Editing a minibinder against an AcrR-family regulator

The target is a DNA-binding transcriptional regulator of the AcrR family from Actinomycetes, or possibly one domain of it.

Target sequence: MPRVPSSVHGVVTSRNAAATQQRILEQAQRQFAQYGYATITVKGVADAAGVSPNLITRYFGSKEGLFLAATRVEIPVADSFDGDRAELGTRLAASIVQRWFGAPGEDPLHRYLRDSGLDDAEARSRAAAIDAFVLGVSTRRRVLRAELGDPGDLQAWLATTIQRLADG

Starting binder, 75 residues: MSDEEIELQLNMLRNGIKSLDIDKMPPEEVRRILAHIFKALAQHAVFYGDSPVSPESVKEIFSMALEKQAELERR

Backbone model:
Amino acid sequence: MPRVPSSVHGVVTSRNAAATQQRILEQAQRQFAQYGYATITVKGVADAAGVSPNLITRYFGSKEGLFLAATRVEIPVADSFDGDRAELGTRLAASIVQRWFGAPGEDPLHRYLRDSGLDDAEARSRAAAIDAFVLGVSTRRRVLRAELGDPGDLQAWLATTIQRLADG
Amino acid sequence: MSDEEIELQLNMLRNGIKSLDIDKMPPEEVRRILAHIFKALAQHAVFYGDSPVSPESVKEIFSMALEKQAELERR
């Protein structure tokens, strides 16, 4: 049933192209995992996937684009963006509260990922540093929440500490 | 995502860092690749940190990425 959705209005059907893209990604993932970014070539991935190097460049742009696609983390996000725009505020607020006050996923990384309106490099740097820092202070988590009580105060303290680590 | 898939993804990041040759590669490309790796590590920590595969590997790879970034900045 080769039907092209309007959003993928190319010369290839979306199902055939998607299956081919997935095959390329699986080969790329194996090679990146075994040999690393700098060592692999688009041609090596193409040969393993049974496609031309030009097709990989068309789908992914470059080796860097292929690496970004291959390392994309599948995020089990709730359906926060599904539904009527009129209810977006309620859905997003519920998702935010769930992440901040829920079980172990209340890590400040959730906050920074959702606030990605900042420069992408800055947001990534803060997110990476938060996880390492929070692991180091996890035995003090209950005390810190009791002392600060307000998620905004906790966020400000963590942001300050992360900046010092990043300046290091 | 299965434990095997998580391990594969973490291996891509680990060996991605190990393969970066800061003497031969353009510095901006190295910076962009490290930025992707930092983001992927954070996402793994947030969404898959409960997997027995993730916690020590994420911590190790994060340390490697920081050292590679510091090595680049010393040039």
């Amino acid at each position: 049933m080769p039907r092209v959705p309007s959003s993928v209005h190319g010369v290839v059907t979306s199902r055939n192209a998607a299956a081919t893209q997935q095959r390329i990604l699986e080969q790329a993932q194996r090679q990146f995992a075994q040999y690393g970014y700098a060592t692999i070539t688009v041609k090596g991935v193409a040969d393993a996937a049974g496609v031309s190097p030009n097709l990989i460049t068309r789908y992914f742009g470059s080796k860097e684009g292929l690496f970004l696609a291959a390392t994309r983390v599948e995020i089990p996000v709730a359906d926060s963006f599904d539904g009527d725009r009129a209810e977006l505020g309620t859905r997003l607020a519920a998702s935010i509260v769930q992440r901040w006050f829920g079980a172990p996923g209340e890590d400040p990384l959730h906050r920074y990922l959702r606030d990605s309106g900042l420069d992408d490099a800055e947001a990534r740097s803060r997110a990476a540093a938060i996880d390492a820092f929070v692991l180091g202070v996890s035995t003090r988590r209950r005390v810190l929440r009791a002392e600060l009580g307000d998620p905004g105060d906790l966020q400000a303290w963590l942001a300050t500490t992360i900046q010092r680590l990043a300046d290091g | 995502m299965s434990d095997e898939e998580i391990e594969l993804q973490l291996n891509m990041l680990r060996n991605g860092i190990k393969s970066l040759d800061i003497d031969k590669m353009p510095p901006e490309e190295v910076r962009r690749i490290l930025a992707h790796i930092f983001k992927a590590l954070a996402q793994h920590a947030v969404f898959y940190g409960d997997s027995p595969v993730s916690p020590e590997s994420v911590k190790e790879i994060f340390s490697m990425a920081l050292e590679k970034q510091a090595e680049l900045e010393r040039r």

The site on the target combines the stretch from Gln29 to Thr39, a helical face carrying Glu64, Phe67, Leu68 and Thr71, and the loop from Arg72 to Pro76. The binder meets it mainly with helices 1 and 2. All structures and outcomes here are computed and would need testing at the bench.

1. Ser19Trp + Phe47Ile is predicted to bind far worse than the starting design, the initial running best. Binder Ser19, in helix 1, hydrogen-bonds to the backbone of target Tyr37 and Ala38, while Phe47, in helix 2, rests on target Ile75 and Pro76. The variant has no reliable pose. Tryptophan may crowd the backbone, but either edit could be responsible.

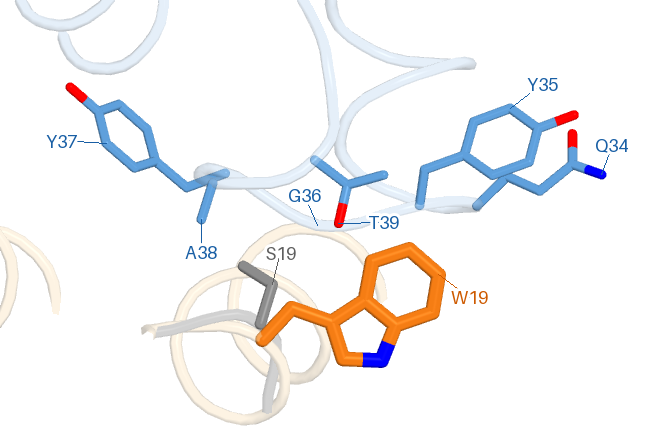
Ser19Trp laid onto the earlier pose near target Gly36, Tyr37 and Ala38, with the old side chain gray, the new one orange and target residues blue. Here and below, any dashes link polar atoms that lie close in one sampled model; the discussion ignores those that don't recur across predictions.

2. With Gln43Phe, predicted binding is reduced. In helix 2, the glutamine lies against target Val73, and the ring reaches Ile75 as well. However, the binder shifts and its Tyr48 stops packing against target Glu74, which may outweigh the added hydrophobic contact.

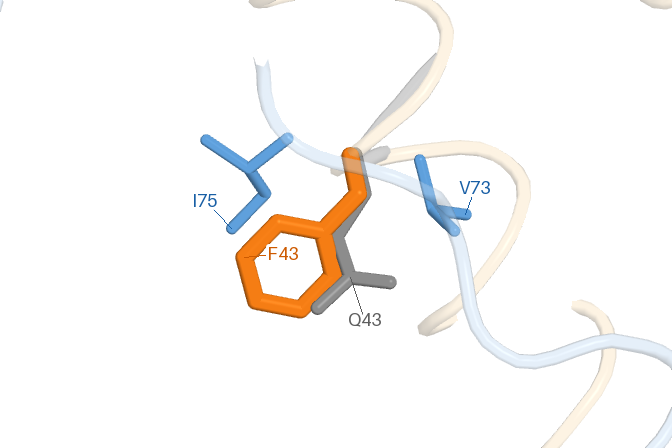
Gln43Phe beside target Val73 and Ile75, with the old binder laid onto the new pose.

3. Gly16Met is predicted to be strongly deleterious. This helix 1 glycine only grazes target Gly36 and Tyr37, and with methionine the binder cannot be placed confidently. The gap is probably too narrow for a long side chain.

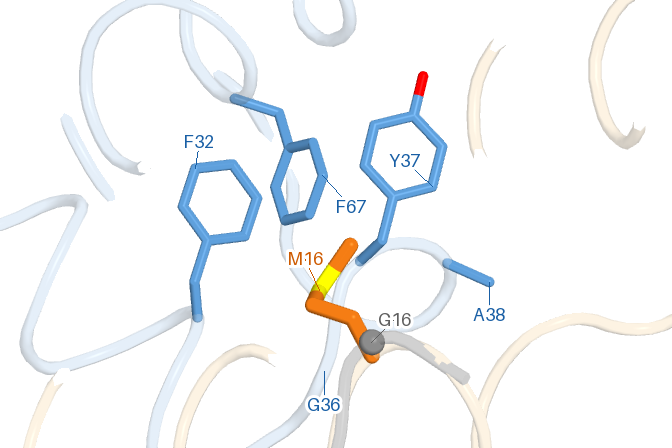
Gly16Met laid onto the earlier pose near target Gly36, Tyr37 and Phe67.

4. Ser19Val + Leu20Phe is expected to be a much weaker binder, and no dependable pose emerges. Valine lacks the hydroxyl suited to the target backbone, while phenylalanine enlarges a loop residue that only brushes target Tyr37 and Ala38. Their effects cannot be separated.

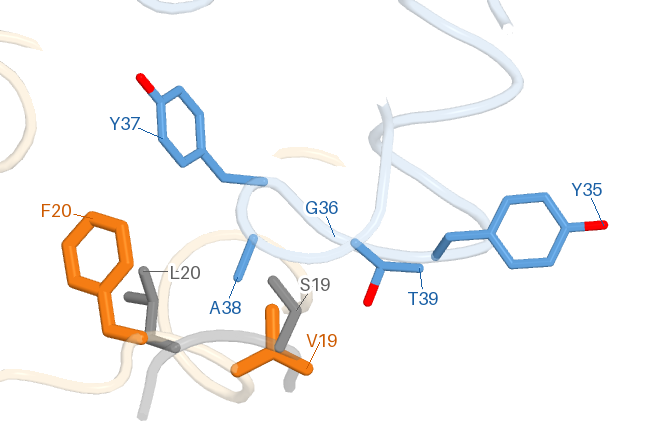
Ser19Val + Leu20Phe near target Gly36, Tyr37 and Ala38.

5. Ser19Lys alone is predicted to bind far worse, again without a credible pose. The serine sits against target Gly36 and Ala38, close enough to hydrogen-bond to the main chain. That spot seems to need a short polar group, which a long, charged lysine cannot supply.

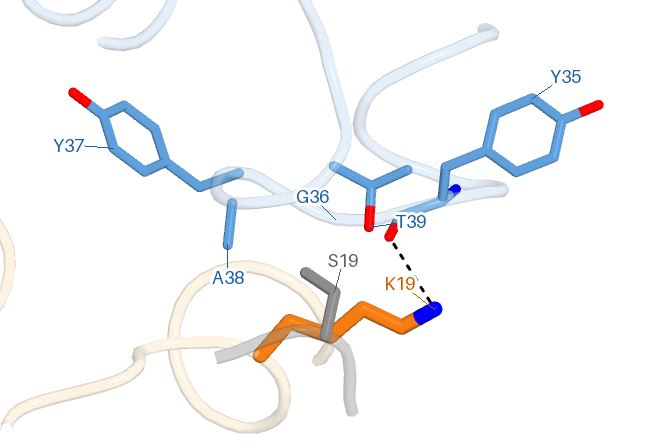
Ser19Lys near target Gly36, Tyr37 and Ala38.

6. Predicted binding is sharply reduced by Arg32Tyr. The arginine, in helix 2, lies against target Glu64 and forms a salt bridge with it. Tyrosine cannot pair with that charge, a likely reason why no convincing complex is found.

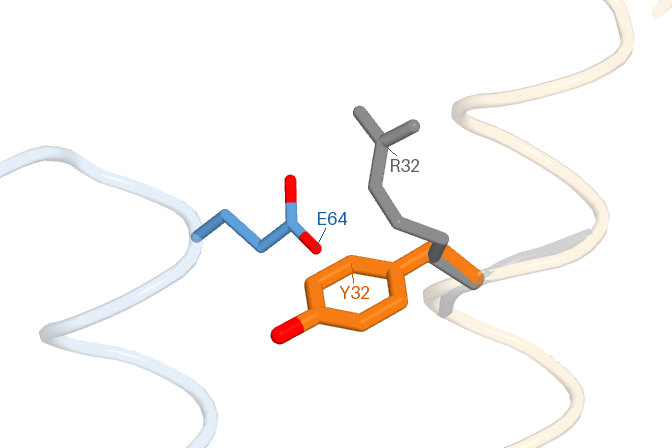
Arg32Tyr laid onto the earlier pose beside target Glu64.

7. Asn15Tyr + Ala42Ile is predicted to be strongly deleterious, leaving the pose uncertain. Binder Asn15, in helix 1, hydrogen-bonds to the backbone of target Ala33, whereas Ala42, in helix 2, has no consistent target contact. The ring might crowd the interface, or the isoleucine might disturb the binder's own packing.

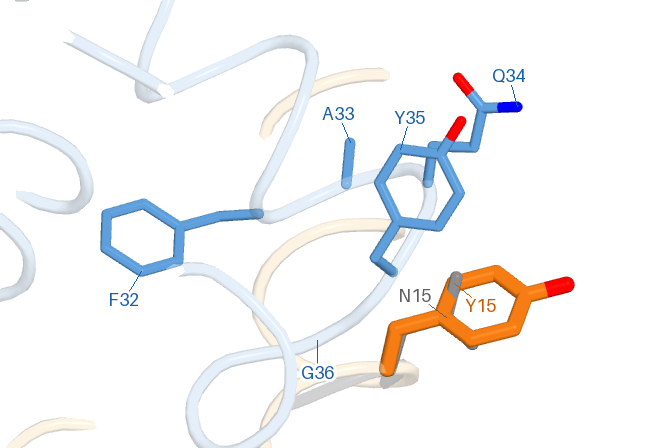
Asn15Tyr laid onto the earlier pose near target Ala33 and Gln34.

8. Gln9Asp + Lys39Gln is also expected to be a much weaker binder, with no trustworthy pose. Binder Gln9, in helix 1, skims target Gln29 and Ala70 through Val73, and Lys39, in helix 2, makes no lasting contact. Both edits make the binder more negative, but these sparse contacts do not explain the loss.

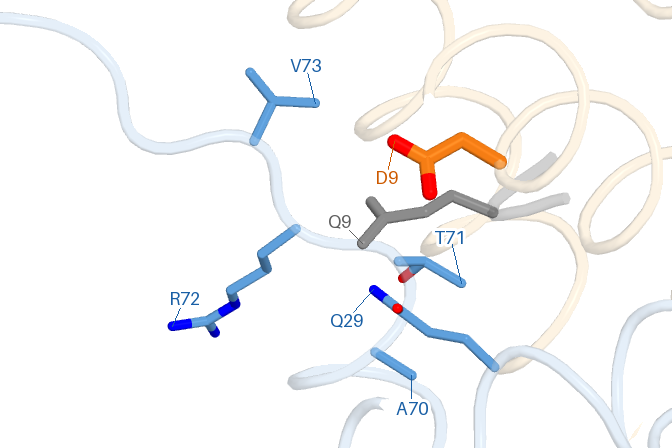
Gln9Asp near target Gln29, Thr71 and Arg72.

9. His36Arg is predicted to be beneficial and becomes the running best. Like histidine, this helix 2 arginine lies on target Phe67 and Leu68, but it also hydrogen-bonds to Thr71, including its backbone. The binder shifts, gaining packing of Met1 on target Glu74 and Glu29 on target Tyr37, while Tyr48 loses its packing on Glu74. Arginine's longer reach may help in this setting.

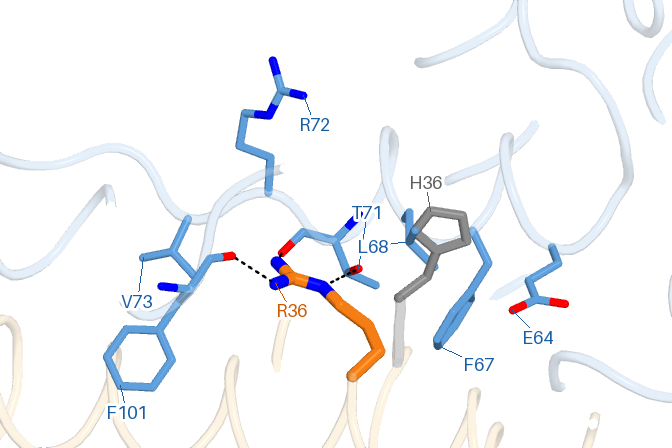
His36Arg near target Phe67, Leu68 and Thr71.

10. Met12Ile + Phe47Tyr, added to that design, is predicted to bind better and is carried forward. In helix 1, isoleucine keeps methionine's contacts with target Gln29, Phe32 and Ala33, and trades Ala70 and Thr71 for Phe67. Tyr47 covers target Ile75 and Pro76 as phenylalanine did. The pose also changes, ending a like-charge approach between binder Glu5 and target Glu74. Better packing or less repulsion could contribute, and neither edit can be credited alone.

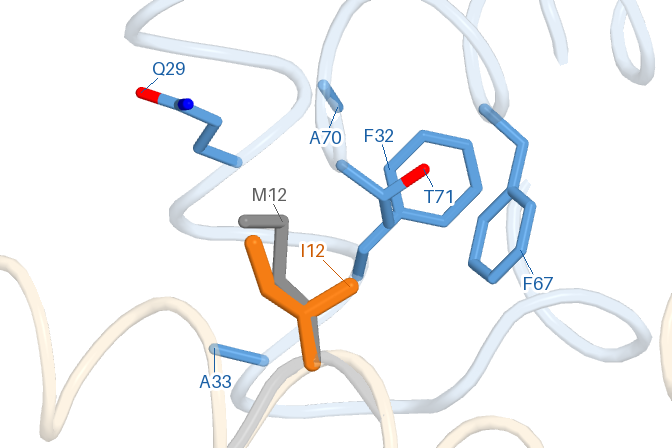
Met12Ile near target Gln29, Phe32, Ala33 and Phe67, with the old binder laid onto the new pose.

11. With Gly16Ser + His44Leu, predicted binding is improved, and both edits join the running best. Where glycine hardly reached the target, Ser16 nestles against Gly36, Tyr37 and Phe67 and hydrogen-bonds to the Tyr37 backbone. It appears small enough to fit where methionine did not. In helix 2, Leu44 turns histidine's glancing contact with target Val73 into hydrophobic packing. Either edit may drive the gain, which comes despite a shift that costs binder Gln9, Ile12 and Leu13 their respective contacts with target Arg72, Phe67 and Thr71.

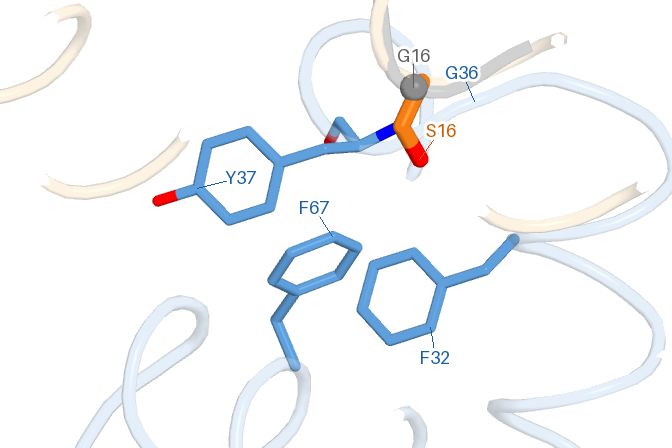
Gly16Ser near target Gly36, Tyr37 and Phe67, with the old binder laid onto the new pose.

12. Ser19Gln + Arg36Met is predicted to bind far worse than the running best. Binder Gln19 touches only target Gly36, giving up serine's backbone hydrogen bonds. Met36 lies against target Glu64, Phe67 and Leu68 but lacks arginine's bonds to Thr71 and the Leu68 backbone. The earlier results at position 19 point toward the glutamine, though methionine may share the blame.

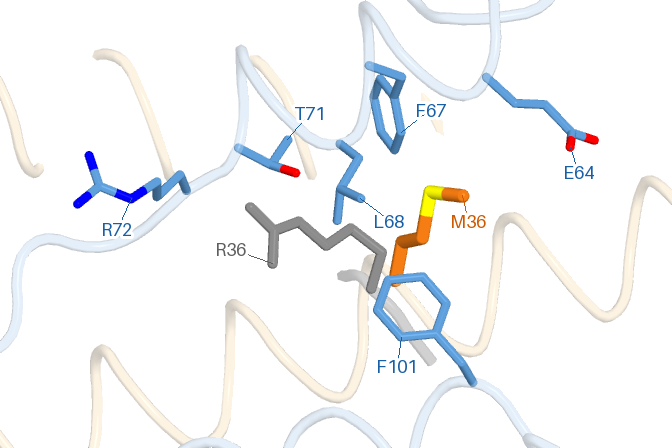
Arg36Met near target Glu64, Phe67, Leu68 and Thr71.

13. Tyr48Met is expected to be a weaker binder. This helix 2 tyrosine spans target Val73, Glu74 and Pro76 and hydrogen-bonds to the Glu74 backbone. Methionine holds no persistent contact, and binder Met1 and Gln9 lose packing on target Glu74 and Thr71. The broad ring and its hydroxyl seem to secure this end of the interface.

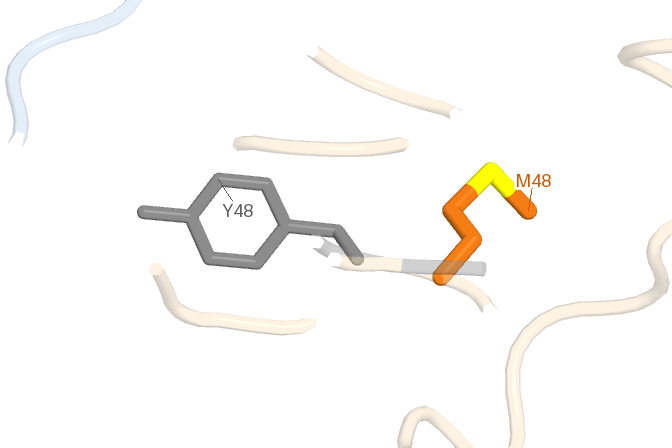
Tyr48Met, with the old binder laid onto the new pose and no target residue close enough to draw.

14. Predicted binding is greatly reduced with Asn15Glu + Arg32Tyr. Binder Glu15 touches target Ala33 without asparagine's backbone hydrogen bond. Tyr32 still lies against target Glu64, but the salt bridge is gone, as is binder Ile33's contact with that glutamate. Design 6 makes the tyrosine the likelier cause.

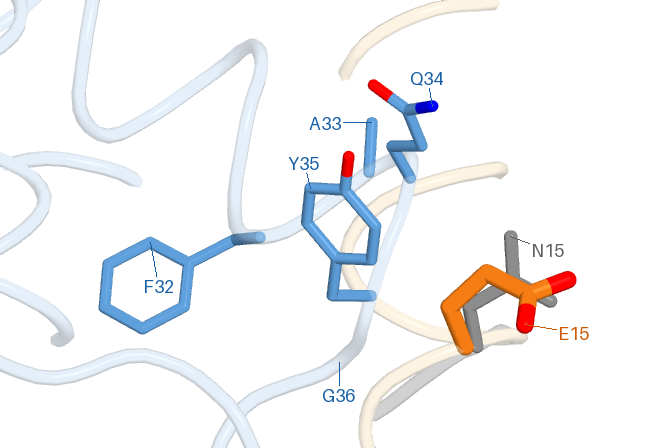
Asn15Glu laid out near target Ala33 and Gln34, with the old binder placed on the new pose.

15. Asn15Glu by itself is predicted to be roughly neutral and is not kept. It again exchanges the hydrogen bond to target Ala33 for simple packing. That bond therefore looks dispensable, which supports attributing the previous loss to Arg32Tyr.

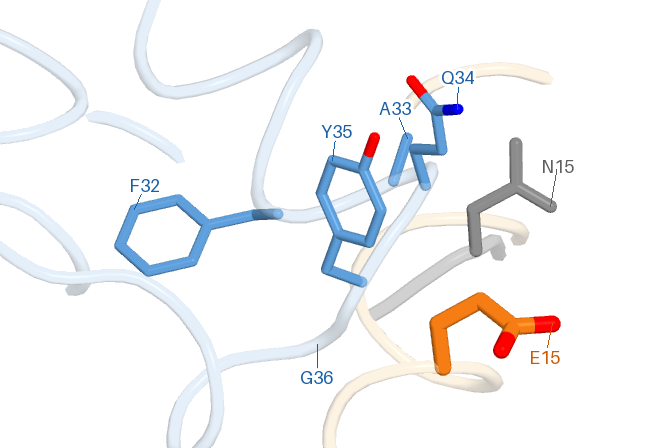
Asn15Glu near target Phe32, Ala33 and Gln34.

16. With Arg36His, predicted binding is essentially unchanged, and the running best keeps arginine. Histidine stays on target Phe67 and Leu68 and hydrogen-bonds to Glu64 in place of Thr71 and the Leu68 backbone. That alternative bond may compensate, so arginine's advantage in design 9 seems to depend on the surrounding sequence.

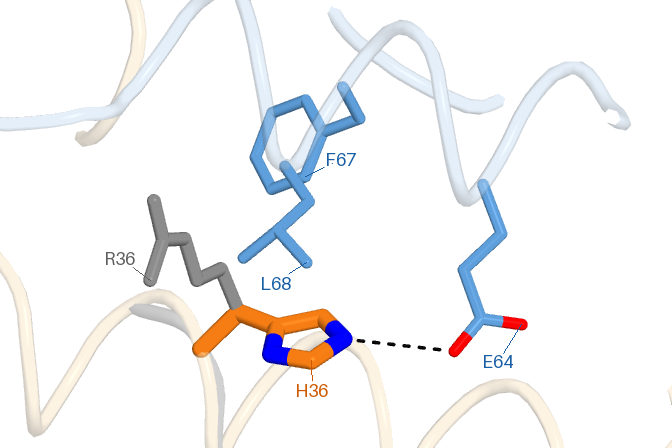
Arg36His near target Glu64, Phe67 and Leu68, with the old binder laid onto the new pose.

The best overall is design 11, carrying Met12Ile + Gly16Ser + His36Arg + His44Leu + Phe47Tyr. It has a confidently modelled interface and is predicted to bind far better than the start.

Final sequence: MSDEEIELQLNILRNSIKSLDIDKMPPEEVRRILARIFKALAQLAVYYGDSPVSPESVKEIFSMALEKQAELERR

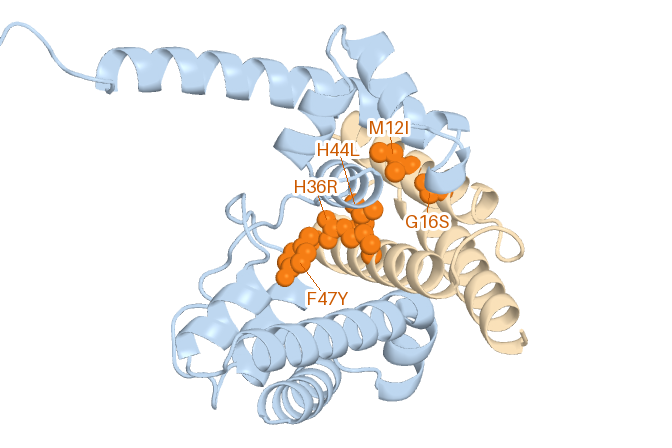
The whole final complex, with the target pale blue, the binder pale orange and side chains that differ from the start as orange spheres.

Against the target backbone from Gly36 to Ala38, the predictions favor small hydrogen-bonding side chains: serine at binder position 19 and, on the evidence of a paired edit, at 16. Long or bulky residues there are best avoided. Position 15 accepts asparagine or glutamate.

In the middle of the site, they favor keeping binder Arg32 paired with target Glu64. Position 36 suits arginine or histidine, either of which can cover target Phe67 and Leu68 while making a hydrogen bond. Binder Ile12, Ile33 and Ile37 supply hydrophobic packing around target Phe32, Tyr37 and Phe67.

Along the target loop from Val73 to Pro76, the favored arrangement is binder Tyr48 with its backbone hydrogen bond, an aromatic residue at 47 and leucine at 44, although the last two are never tested alone. Position 43 does better as glutamine than as phenylalanine, so extra hydrophobic bulk is not enough to improve predicted binding.